Side-chain changes in a minibinder designed against a rhodanese domain

The binder covered a surface of a rhodanese domain-containing protein from Pseudomonadota that comprised an exposed β-strand, a neighbouring helix and several loops. The binder was a largely helical chain of 93 residues, with a short strand of its own that paired with the target's. All structures and outcomes described here were predicted by a model, and none was measured in the laboratory.

Target sequence: MFIDVRTRTEAMFVGMPSAVDALVPFVETEDLMTTWDNARSAYKLEPVQDFVPEINRRLKEKQLTKEDIVVLICRSGDRSSRAVNRLAEDGFKRVYTVADGFEGDMSKDGRRNVNGWKNADLPWSYKLDKSKMYFAK

Starting binder sequence: ESREELVAEALAAARSPEARELIERRASAEETPEEEEVIRVLYRKAGGRVSSYETFVRRMAGRFFSAEETRLVEASKSGLLRKLARYRRSRRR

Structure prediction before any mutation:
Amino acid sequence: MFIDVRTRTEAMFVGMPSAVDALVPFVETEDLMTTWDNARSAYKLEPVQDFVPEINRRLKEKQLTKEDIVVLICRSGDRSSRAVNRLAEDGFKRVYTVADGFEGDMSKDGRRNVNGWKNADLPWSYKLDKSKMYFAK
Amino acid sequence: ESREELVAEALAAARSPEARELIERRASAEETPEEEEVIRVLYRKAGGRVSSYETFVRRMAGRFFSAEETRLVEASKSGLLRKLARYRRSRRR
Repeated sequence: MFIDVRTRTEAMFVGMPSAVDALVPFVETEDLMTTWDNARSAYKLEPVQDFVPEINRRLKEKQLTKEDIVVLICRSGDRSSRAVNRLAEDGFKRVYTVADGFEGDMSKDGRRNVNGWKNADLPWSYKLDKSKMYFAK
Repeated sequence: ESREELVAEALAAARSPEARELIERRASAEETPEEEEVIRVLYRKAGGRVSSYETFVRRMAGRFFSAEETRLVEASKSGLLRKLARYRRSRRR
């Protein structure tokens, strides 16, 4: 199973790997995005409370279990690394991160043109499939 | 920066024998049987074309870390995960 753990807006505007089974955000913005995170110079992101339940639901849909391979991808590897640790704590046996993510690392001039799934010309698209998307609650 | 410089920096930052062993294994650039299985799973989902399988493997190599490997890298606080994940088809052979 291949899971994108980015925010919904990232999927919508940056695209997604073509092989992704589902978007299951590890963190998301609050509904109205009213809070700024000064340390990250971005709108605040908060843990998605139903992350593990949503992963389990997607496994069940595919008739998969915690014994099956699960691969997580985010933007640059940070969120997906924390998410695989969270899943391993919950008994997932074969969880992997895509270490350089979808967009990859930022260069010194502030661009994401160094590494990552998208820059490596691996299969991806802007076309979204609603059945793969995440809907809260 | 060269791959050798990245490996040397990662080894200097490693804080345990296990982290050093992981860095050395990843420096060899060979896929483990586990990584090969992950790549095959993703190839079936994304690519499927026989002529592109070798190119897909080359582009995918070194990108997948298990939860255990991730914890080893994070414990070293080296940023190794991002530094070692880099793969590019830069050679012309």

In each round, a script introduced mutations into the best binder so far, the incumbent, and the variant was compared with it.

Round 1 tested Glu37→Lys + Ser66→Met. Glu37, in the binder's third helix, lay against target Ile69 and formed a salt bridge with target Arg94, while Ser66, in the binder's strand, touched target Tyr96. By the model, the variant was less likely to bind, and the starting design stayed. No reliable complex emerged. Placing lysine opposite an arginine probably turned attraction into repulsion, although the bulkier methionine could have contributed.

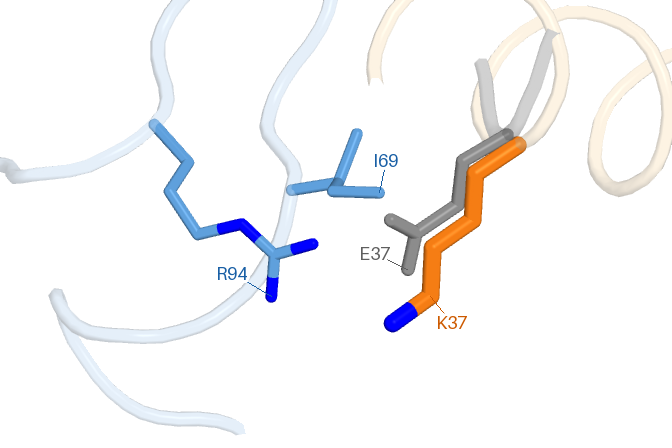
Glu37→Lys beside target Ile69 and Arg94, with the old side chain in gray, the new one in orange and target residues in blue. Here and below, any dashes link polar atoms that lie close in one sampled model; the text counts only contacts that most of the models share.

Round 2 combined Arg63→Glu + Arg86→Val. Arg63, just before the binder's strand, made a backbone hydrogen bond with target Ala99 and a salt bridge with target Asp100. Arg86, in the sixth helix, grazed target Val114 and Asn115. The pair was less likely to bind in the model and was discarded. Its placement was uncertain, plausibly because glutamate brought a negative charge up to Asp100.

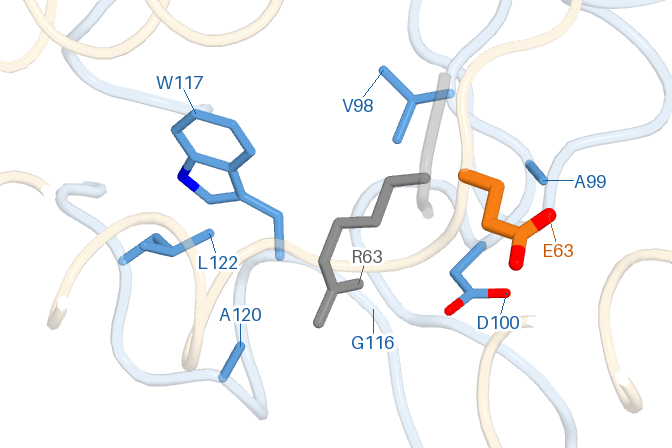
Arg63→Glu near target Ala99, Asp100 and Leu122.

Round 3 introduced Phe65→Leu + Thr70→Val + Ser90→Ala. Phe65 was hydrogen-bonded through its backbone to target Thr97 and rested on target Ala99. Thr70, in the fifth helix, touched target Ser81, and Ser90 had no lasting partner. The model judged this variant more likely to bind, and it became the incumbent. Leu65 preserved the phenylalanine's contacts, Val70 reached target Val84 as well as Ser81, and Ala90 remained unengaged. Binder Arg86 also gained a hydrogen bond to the backbone of target Ser76. Replacing threonine's hydroxyl with a methyl may have suited the nonpolar Val84, but no mutation was tested alone.

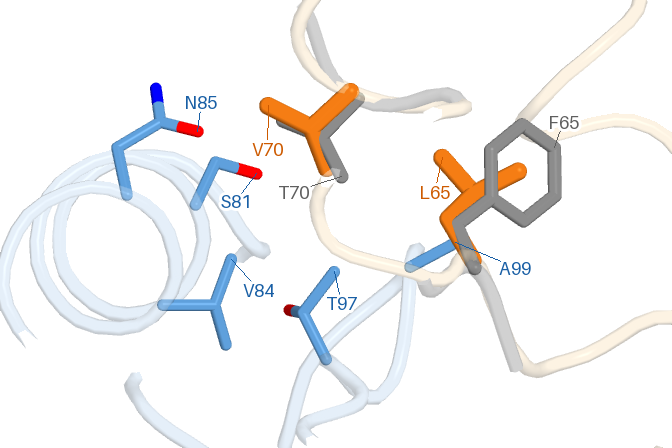
Thr70→Val and Phe65→Leu with target Ser81, Val84, Thr97 and Ala99.

Round 4 tested Arg63→Ser + Arg71→Thr. Arg63 now touched target Leu122 in addition to Ala99 and Asp100, whereas Arg71 only brushed target Asn85 and Ala88. Binding was less likely by the model, so the incumbent stood. The variant had no dependable pose. Serine is short and uncharged, which suggested that merely avoiding a negative charge near Asp100 might not suffice.

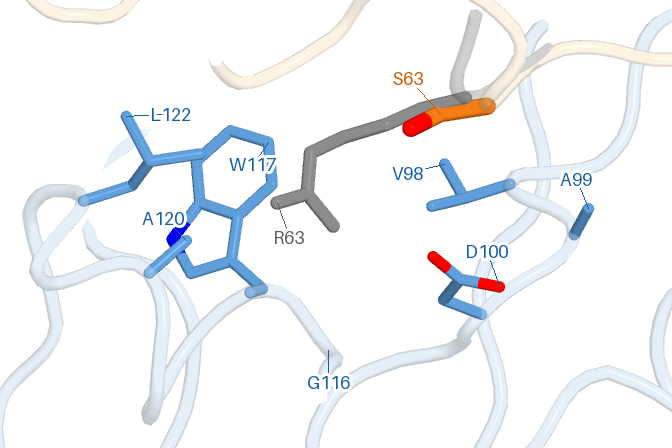
Arg63→Ser near target Ala99, Asp100 and Leu122.

Round 5 paired Phe64→His + Arg88→Gln. Phe64, in the binder's strand, sat against target Val71 and Val98, and the loop residue Arg88 had no stable contact. The variant was far less likely to bind, by the model, and was dropped. It could not be placed with confidence. A polar imidazole was probably a poor match for the valines.

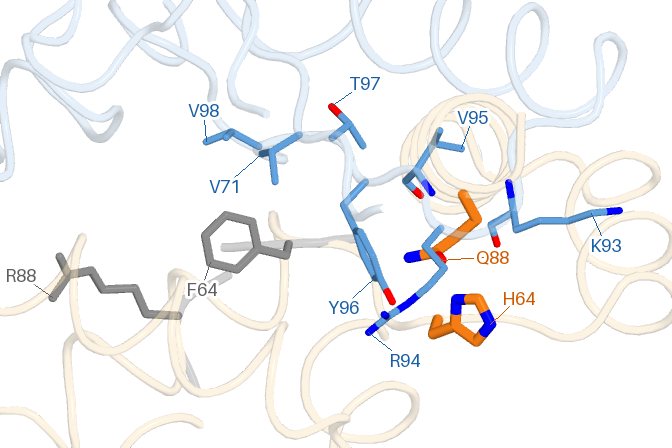
Phe64→His and Arg88→Gln, overlaid on the earlier design's pose, with target Val71, Tyr96 and Val98.

Round 6 made Glu37→Lys + Ser66→Ala + Ala67→Asn. Glu37 and Ser66 had the same target partners as before. Ala67, at the start of the fifth helix, nestled against target Val84 and shared a backbone hydrogen bond with target Val95. The model rated the variant far less likely to bind, and it was not kept. No clear binding mode remained. Besides the charge reversal at 37, asparagine may have crowded a spot where the backbones approached closely.

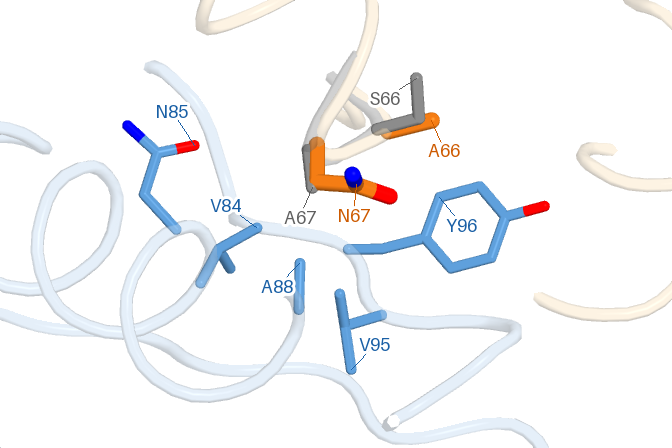
Ala67→Asn and Ser66→Ala with target Val84, Val95 and Tyr96.

Round 7 comprised Glu34→Leu + Arg49→Gln + Ala67→Asp. Glu34, in the third helix, lightly touched target Tyr96, the loop residue Arg49 lay on target Pro123, and Ala67 adjoined target Val84 and Val95. This combination was far less likely to bind in the model and was set aside. The complex was poorly defined. Burying a carboxylate beside valines would be costly, making Asp67 a plausible cause.

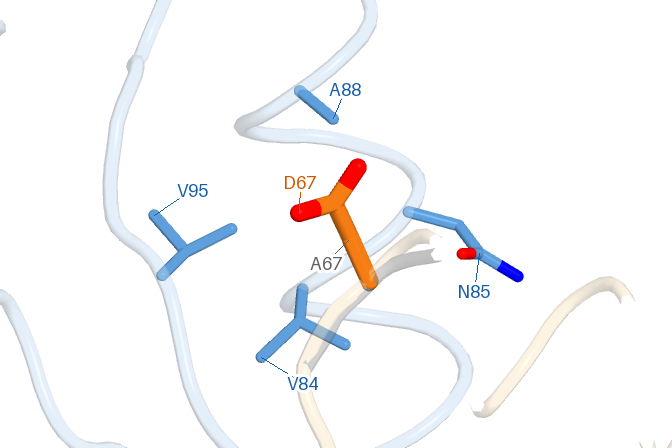
Ala67→Asp among target Val84, Asn85, Ala88 and Val95.

Round 8 tested Ala46→Tyr + Arg86→Lys. Ala46, in the third helix, just reached target Ala19. Arg86 hydrogen-bonded to the backbones of target Ser76 and Ala99 and formed a salt bridge with target Asp105. By the model, the variant was more likely to bind, and both mutations were carried forward. Tyr46 spread across target Ser18, Ala19 and Pro123 and hydrogen-bonded to the proline's backbone. Lys86 retained the links to Ser76 and Asp105 and touched target Asp100, though the bond to Ala99 was gone. Elsewhere, binder Lys45 met target Phe2, and binder Phe56 left target Leu122. Either the added coverage or the lysine's fit could have helped.

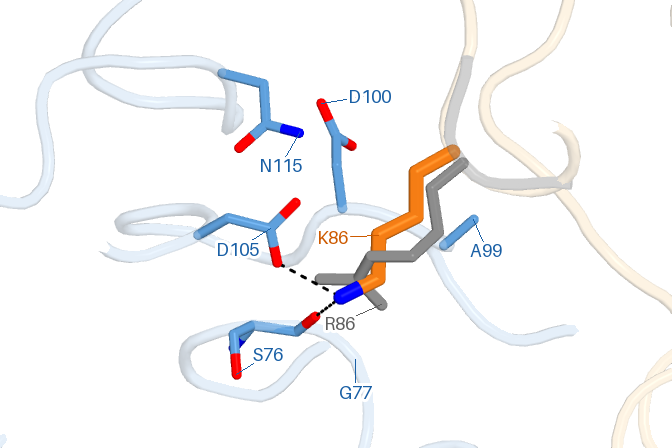
Arg86→Lys near target Ser76, Ala99, Asp100 and Asp105.

Round 9 introduced Arg63→Lys + Leu65→Met + Lys86→Arg. Arg63 engaged target Ala99, Asp100 and Leu122; Leu65 engaged Thr97 and Ala99; and Lys86 engaged Ser76, Asp100 and Asp105. The model found the variant less likely to bind, leaving the incumbent in place. Lys63 and Met65 reproduced their predecessors' contacts. Arg86 kept the salt bridge and bonded to the Ala99 backbone, but lost Ser76 and Asp100. Binder Tyr46 and Phe56 picked up target Trp117 and Leu122, respectively. The contacts offered no clear explanation, though preserving charge was evidently not enough.

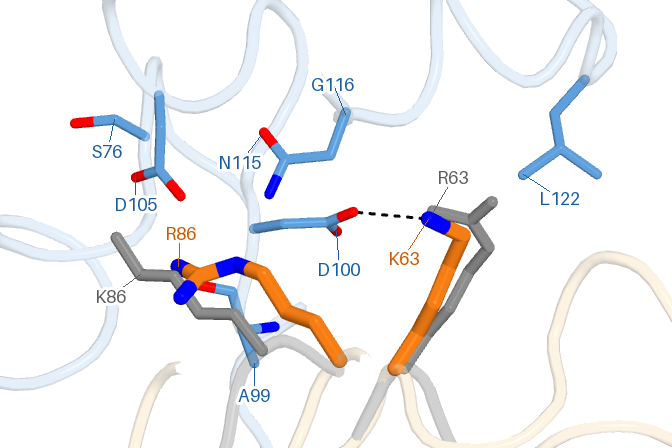
Arg63→Lys and Lys86→Arg with target Ser76, Ala99, Asp100 and Asp105.

Round 10 combined Glu37→Tyr + Ser66→Tyr + Glu74→Gln. Glu37 paired with target Arg94, Ser66 touched target Tyr96, and Glu74, in the fifth helix, hydrogen-bonded to target Asn85. Modelled binding was far less likely, and the variant was rejected. It found no settled position. Tyr37 could not supply the salt bridge, and a large ring at 66 may have obstructed strand pairing.

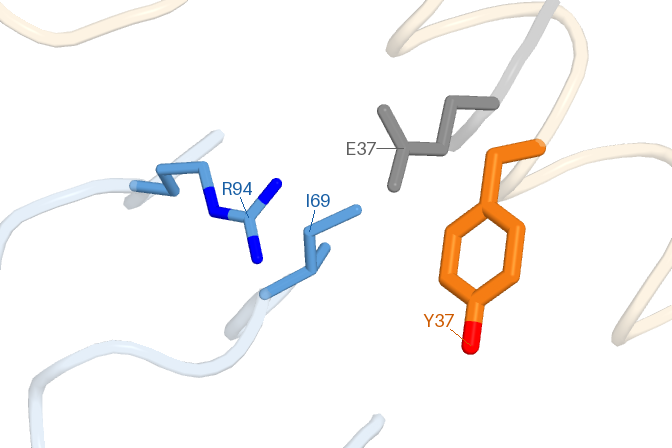
Glu37→Tyr beside target Ile69 and Arg94.

Round 11 made Arg59→Ile + Ala67→Ser + Ala85→Glu. Arg59, in the fourth helix, hydrogen-bonded to the backbones of target Ala120 and Asp121 and leaned on Leu122. Ala67 adjoined target Val84 and Val95, and Ala85, in the sixth helix, skimmed target Ala99. The variant was far less likely to bind according to the model and went no further. No trustworthy pose was obtained. Isoleucine's side chain cannot donate hydrogen bonds, serine added polarity beside Val84, and glutamate added charge near an acidic loop; any of these could have mattered.

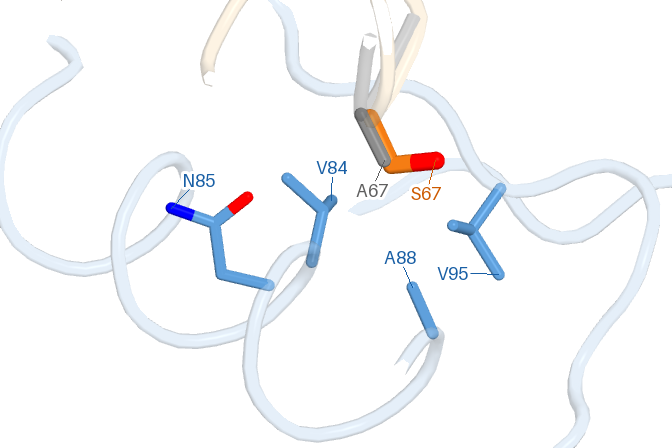
Ala67→Ser among target Val84, Asn85, Ala88 and Val95.

Round 12 tested Val38→Asn + Leu65→Val + Glu74→Gln. Val38, in the third helix, contacted target Ile69 and Tyr96, Leu65 lay along target Thr97 and Ala99, and Glu74 bonded to target Asn85. By the model, this set was far less likely to bind, and the incumbent was retained. The docking was unresolved. Asparagine probably suited the hydrophobic patch poorly, and the shorter Val65 may have covered Ala99 less well.

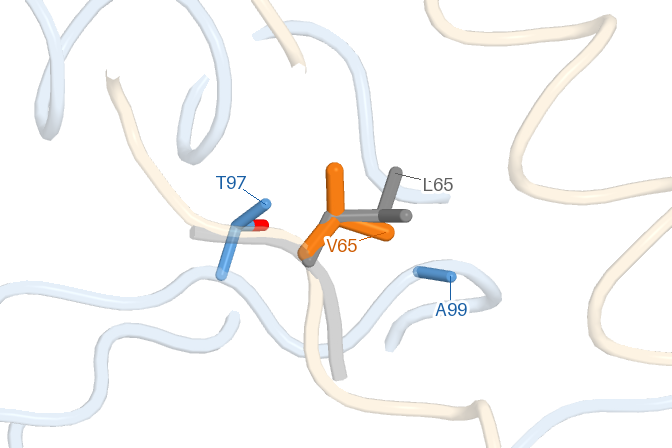
Leu65→Val beside target Thr97 and Ala99.

Round 13 paired Tyr46→Gln + Phe64→Leu. Tyr46 covered target Ser18, Ala19 and Pro123, and Phe64 rested on target Val71 and Val98. The model made this variant more likely to bind, and it took over as incumbent. Gln46 kept only its packing against Pro123, while Leu64 lightly touched Val71, Thr97 and Val98. Binder Leu42 now reached Val71 and binder Arg49 lay against Ser18 and Pro123, although Arg63 lost target Leu122. The smaller side chains may have let their neighbours settle in. Tyr46's extra contacts were therefore dispensable in this setting.

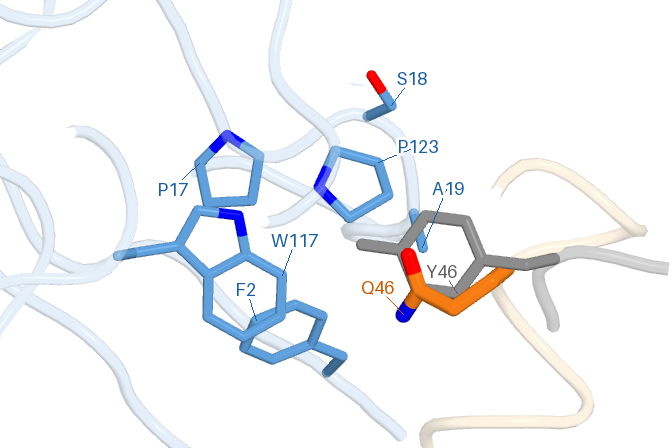
Tyr46→Gln near target Ser18, Ala19 and Pro123.

Round 14 comprised Glu34→Gln + Leu64→Pro + Glu74→Phe. Glu34 by then both touched and hydrogen-bonded to target Tyr96. Leu64 grazed target Val71, Thr97 and Val98, and Glu74 bonded to target Asn85. The result was far less likely to bind, by the model, and was discarded. No convincing complex formed. Proline constrains the backbone and may have distorted the strand, while phenylalanine could not replace the bond to Asn85.

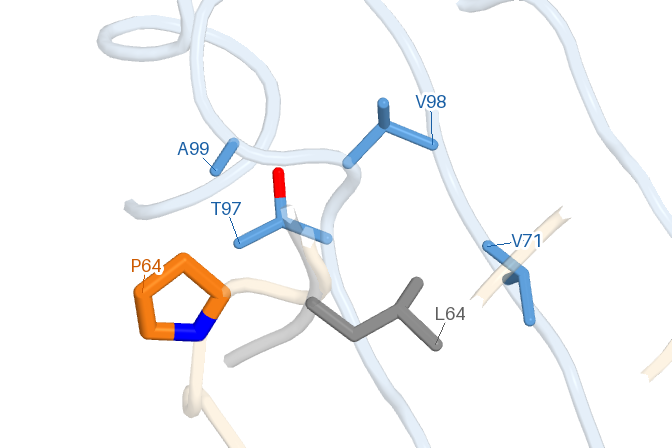
Leu64→Pro with target Val71, Thr97, Val98 and Ala99.

Round 15 introduced Leu64→Tyr + Lys86→Glu. Leu64 lay near the target valines, and Lys86 contacted target Ser76 and Ala99 and paired with Asp105. The model put this variant as far less likely to bind, so neither mutation was kept. Its orientation was uncertain. Glu86 would be expected to repel Asp105. Since phenylalanine had been accommodated at 64, any penalty from tyrosine might have reflected its hydroxyl.

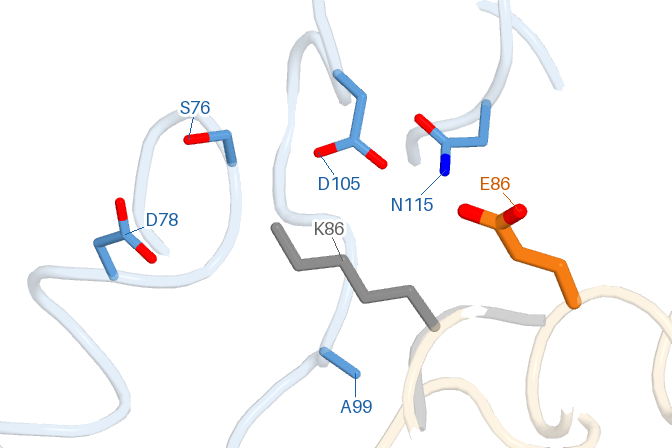
Leu64→Tyr and Lys86→Glu were made together, and Lys86→Glu is shown overlaid on the earlier design's pose near target Ser76, Asp78 and Asp105.

Round 16 tested Glu34→His + Lys45→Phe + Arg59→Tyr. Glu34 bonded to target Tyr96, Lys45 touched target Phe2 and formed a salt bridge with Asp21, and Arg59 held the target's Asp121 backbone and Leu122. In the model, binding became less likely, and the incumbent stayed. His34 disengaged, and Phe45 lay against target Met1 and Phe2 without the salt bridge. Tyr59 bonded to the backbones of target Gly116 and Trp117 and gained packing nearby. Other contacts shifted, with binder Met60 losing target Trp117 and Leu122. The new aromatic contacts apparently did not repay these losses.

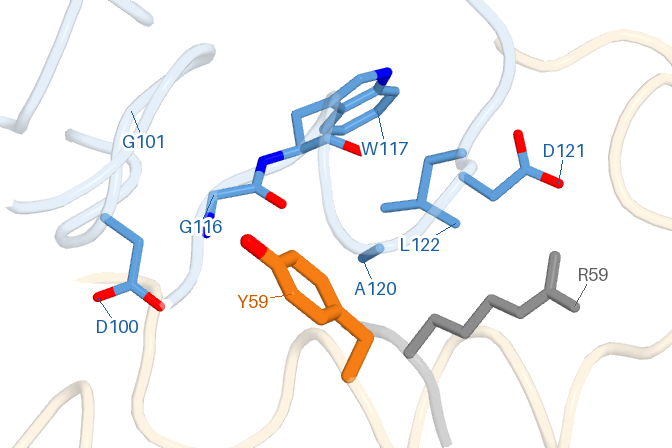
Arg59→Tyr with target Gly116, Trp117, Ala120, Asp121 and Leu122.

Round 17 made Glu1→Met + Glu31→Gln + Leu80→Ala. Glu1 and Glu31 lay in loops and Leu80 in the sixth helix, none in steady contact with the target. The variant was more likely to bind, by the model, and replaced the incumbent. The new residues also stayed clear of the interface. Binder Arg88, however, gained a salt bridge with target Asp100 and touched Asn115, while binder Ala67 lost target Val84. Any effect was presumably indirect, and the contacts did not reveal its source.

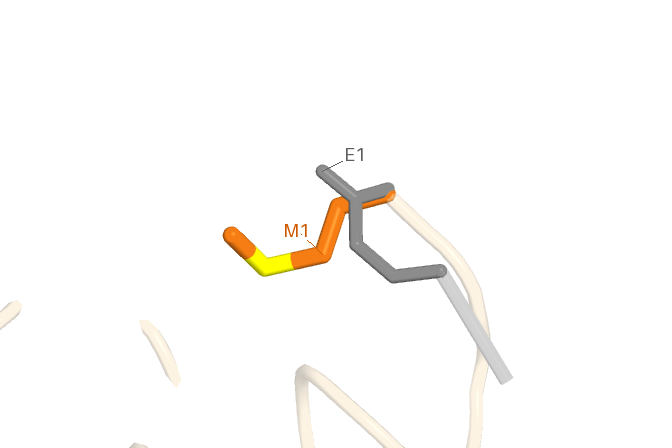
Glu1→Met, with no target residue close enough to be drawn.

Round 18 combined the loop mutations Ser51→Glu + Arg89→Ala + Arg91→Leu. Ser51 and Arg89 had no persistent partners, whereas Arg91 formed a salt bridge with target Asp121. The model ranked the variant less likely to bind, and it was not adopted. Leu91 and Ala89 made no steady contact, and Glu51 brushed target Asp121, Leu122 and Pro123. Despite some added packing elsewhere, binder Arg88 lost its bridge to Asp100, and Arg49 left Ser18 and Pro123. Removing positive charge and adding negative charge near target aspartates was probably unfavourable.

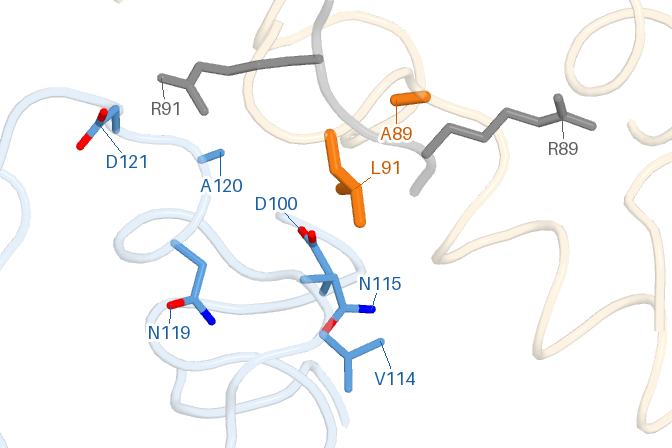
Arg91→Leu and Arg89→Ala near target Asp100, Asn115 and Asp121.

Round 19 tested Glu34→Leu + Val70→Gln + Lys86→Met. Glu34 bonded to target Tyr96, and Val70 sat against target Ser81 and Val84. Lys86 linked target Ser76, Asp105 and Asn115 while touching Ala99 and Asp100. By the model, the variant was far less likely to bind, and it was dropped. It lacked a reliable pose. Methionine has roughly lysine's reach without its charge, leucine cannot hydrogen-bond to a tyrosine hydroxyl, and glutamine put a polar group by Val84, so all three may have contributed.

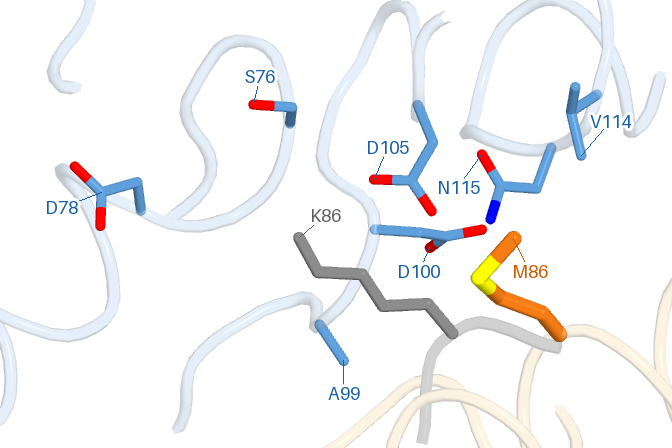
Lys86→Met near target Ser76, Ala99, Asp100, Asp105 and Asn115.

The round 17 design was the best overall. It had a confidently predicted interface and, by the model, was far more likely to bind than the start. It carried Glu1→Met + Glu31→Gln + Ala46→Gln + Phe64→Leu + Phe65→Leu + Thr70→Val + Leu80→Ala + Arg86→Lys + Ser90→Ala.

Final binder sequence: MSREELVAEALAAARSPEARELIERRASAEQTPEEEEVIRVLYRKQGGRVSSYETFVRRMAGRLLSAEEVRLVEASKSGALRKLAKYRRARRR

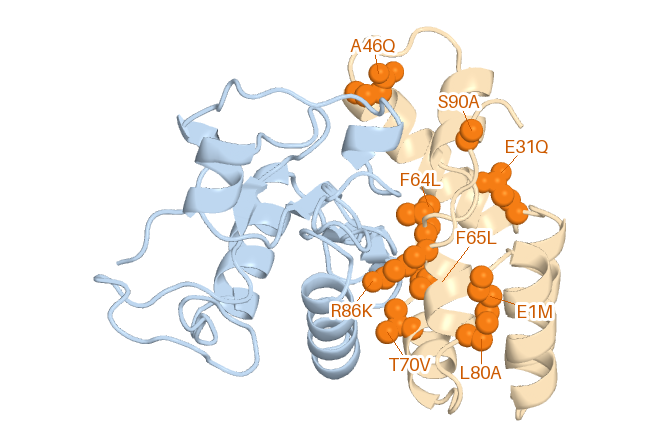
The final complex, with the target in pale blue, the binder in pale orange and side chains that differ from the start as orange spheres.

Because mutations always came in groups, preferences at individual positions remained inferences. The predictions favoured a binder whose backbone at 63, 65 and 67 paired with target Ala99, Thr97 and Val95. Around this core they favoured moderately sized nonpolar side chains: leucine at 64 and 65, valine at 38 against target Ile69 and Tyr96, and valine at 70 against target Val84. Small residues suited 66 and 67, specifically serine and alanine. Binder Leu42 covered target Phe2, Phe56 and Met60 covered the target's Trp117 and Leu122 patch, and Gln46 and Arg49 met target Pro123.

At the edges, the predictions favoured complementary charges and hydrogen bonds. Binder Arg63 and Arg88 faced target Asp100, Lys86 faced Asp105, Arg59 and Arg91 faced Asp121, and Lys45 faced Asp21. Binder glutamates at 34, 37 and 74 served target Tyr96, Arg94 and Asn85, respectively. The predictions argued against neutralizing or reversing these charges, placing polar groups at binder positions 38, 64, 67 or 70, and putting proline or extra bulk into the paired strand.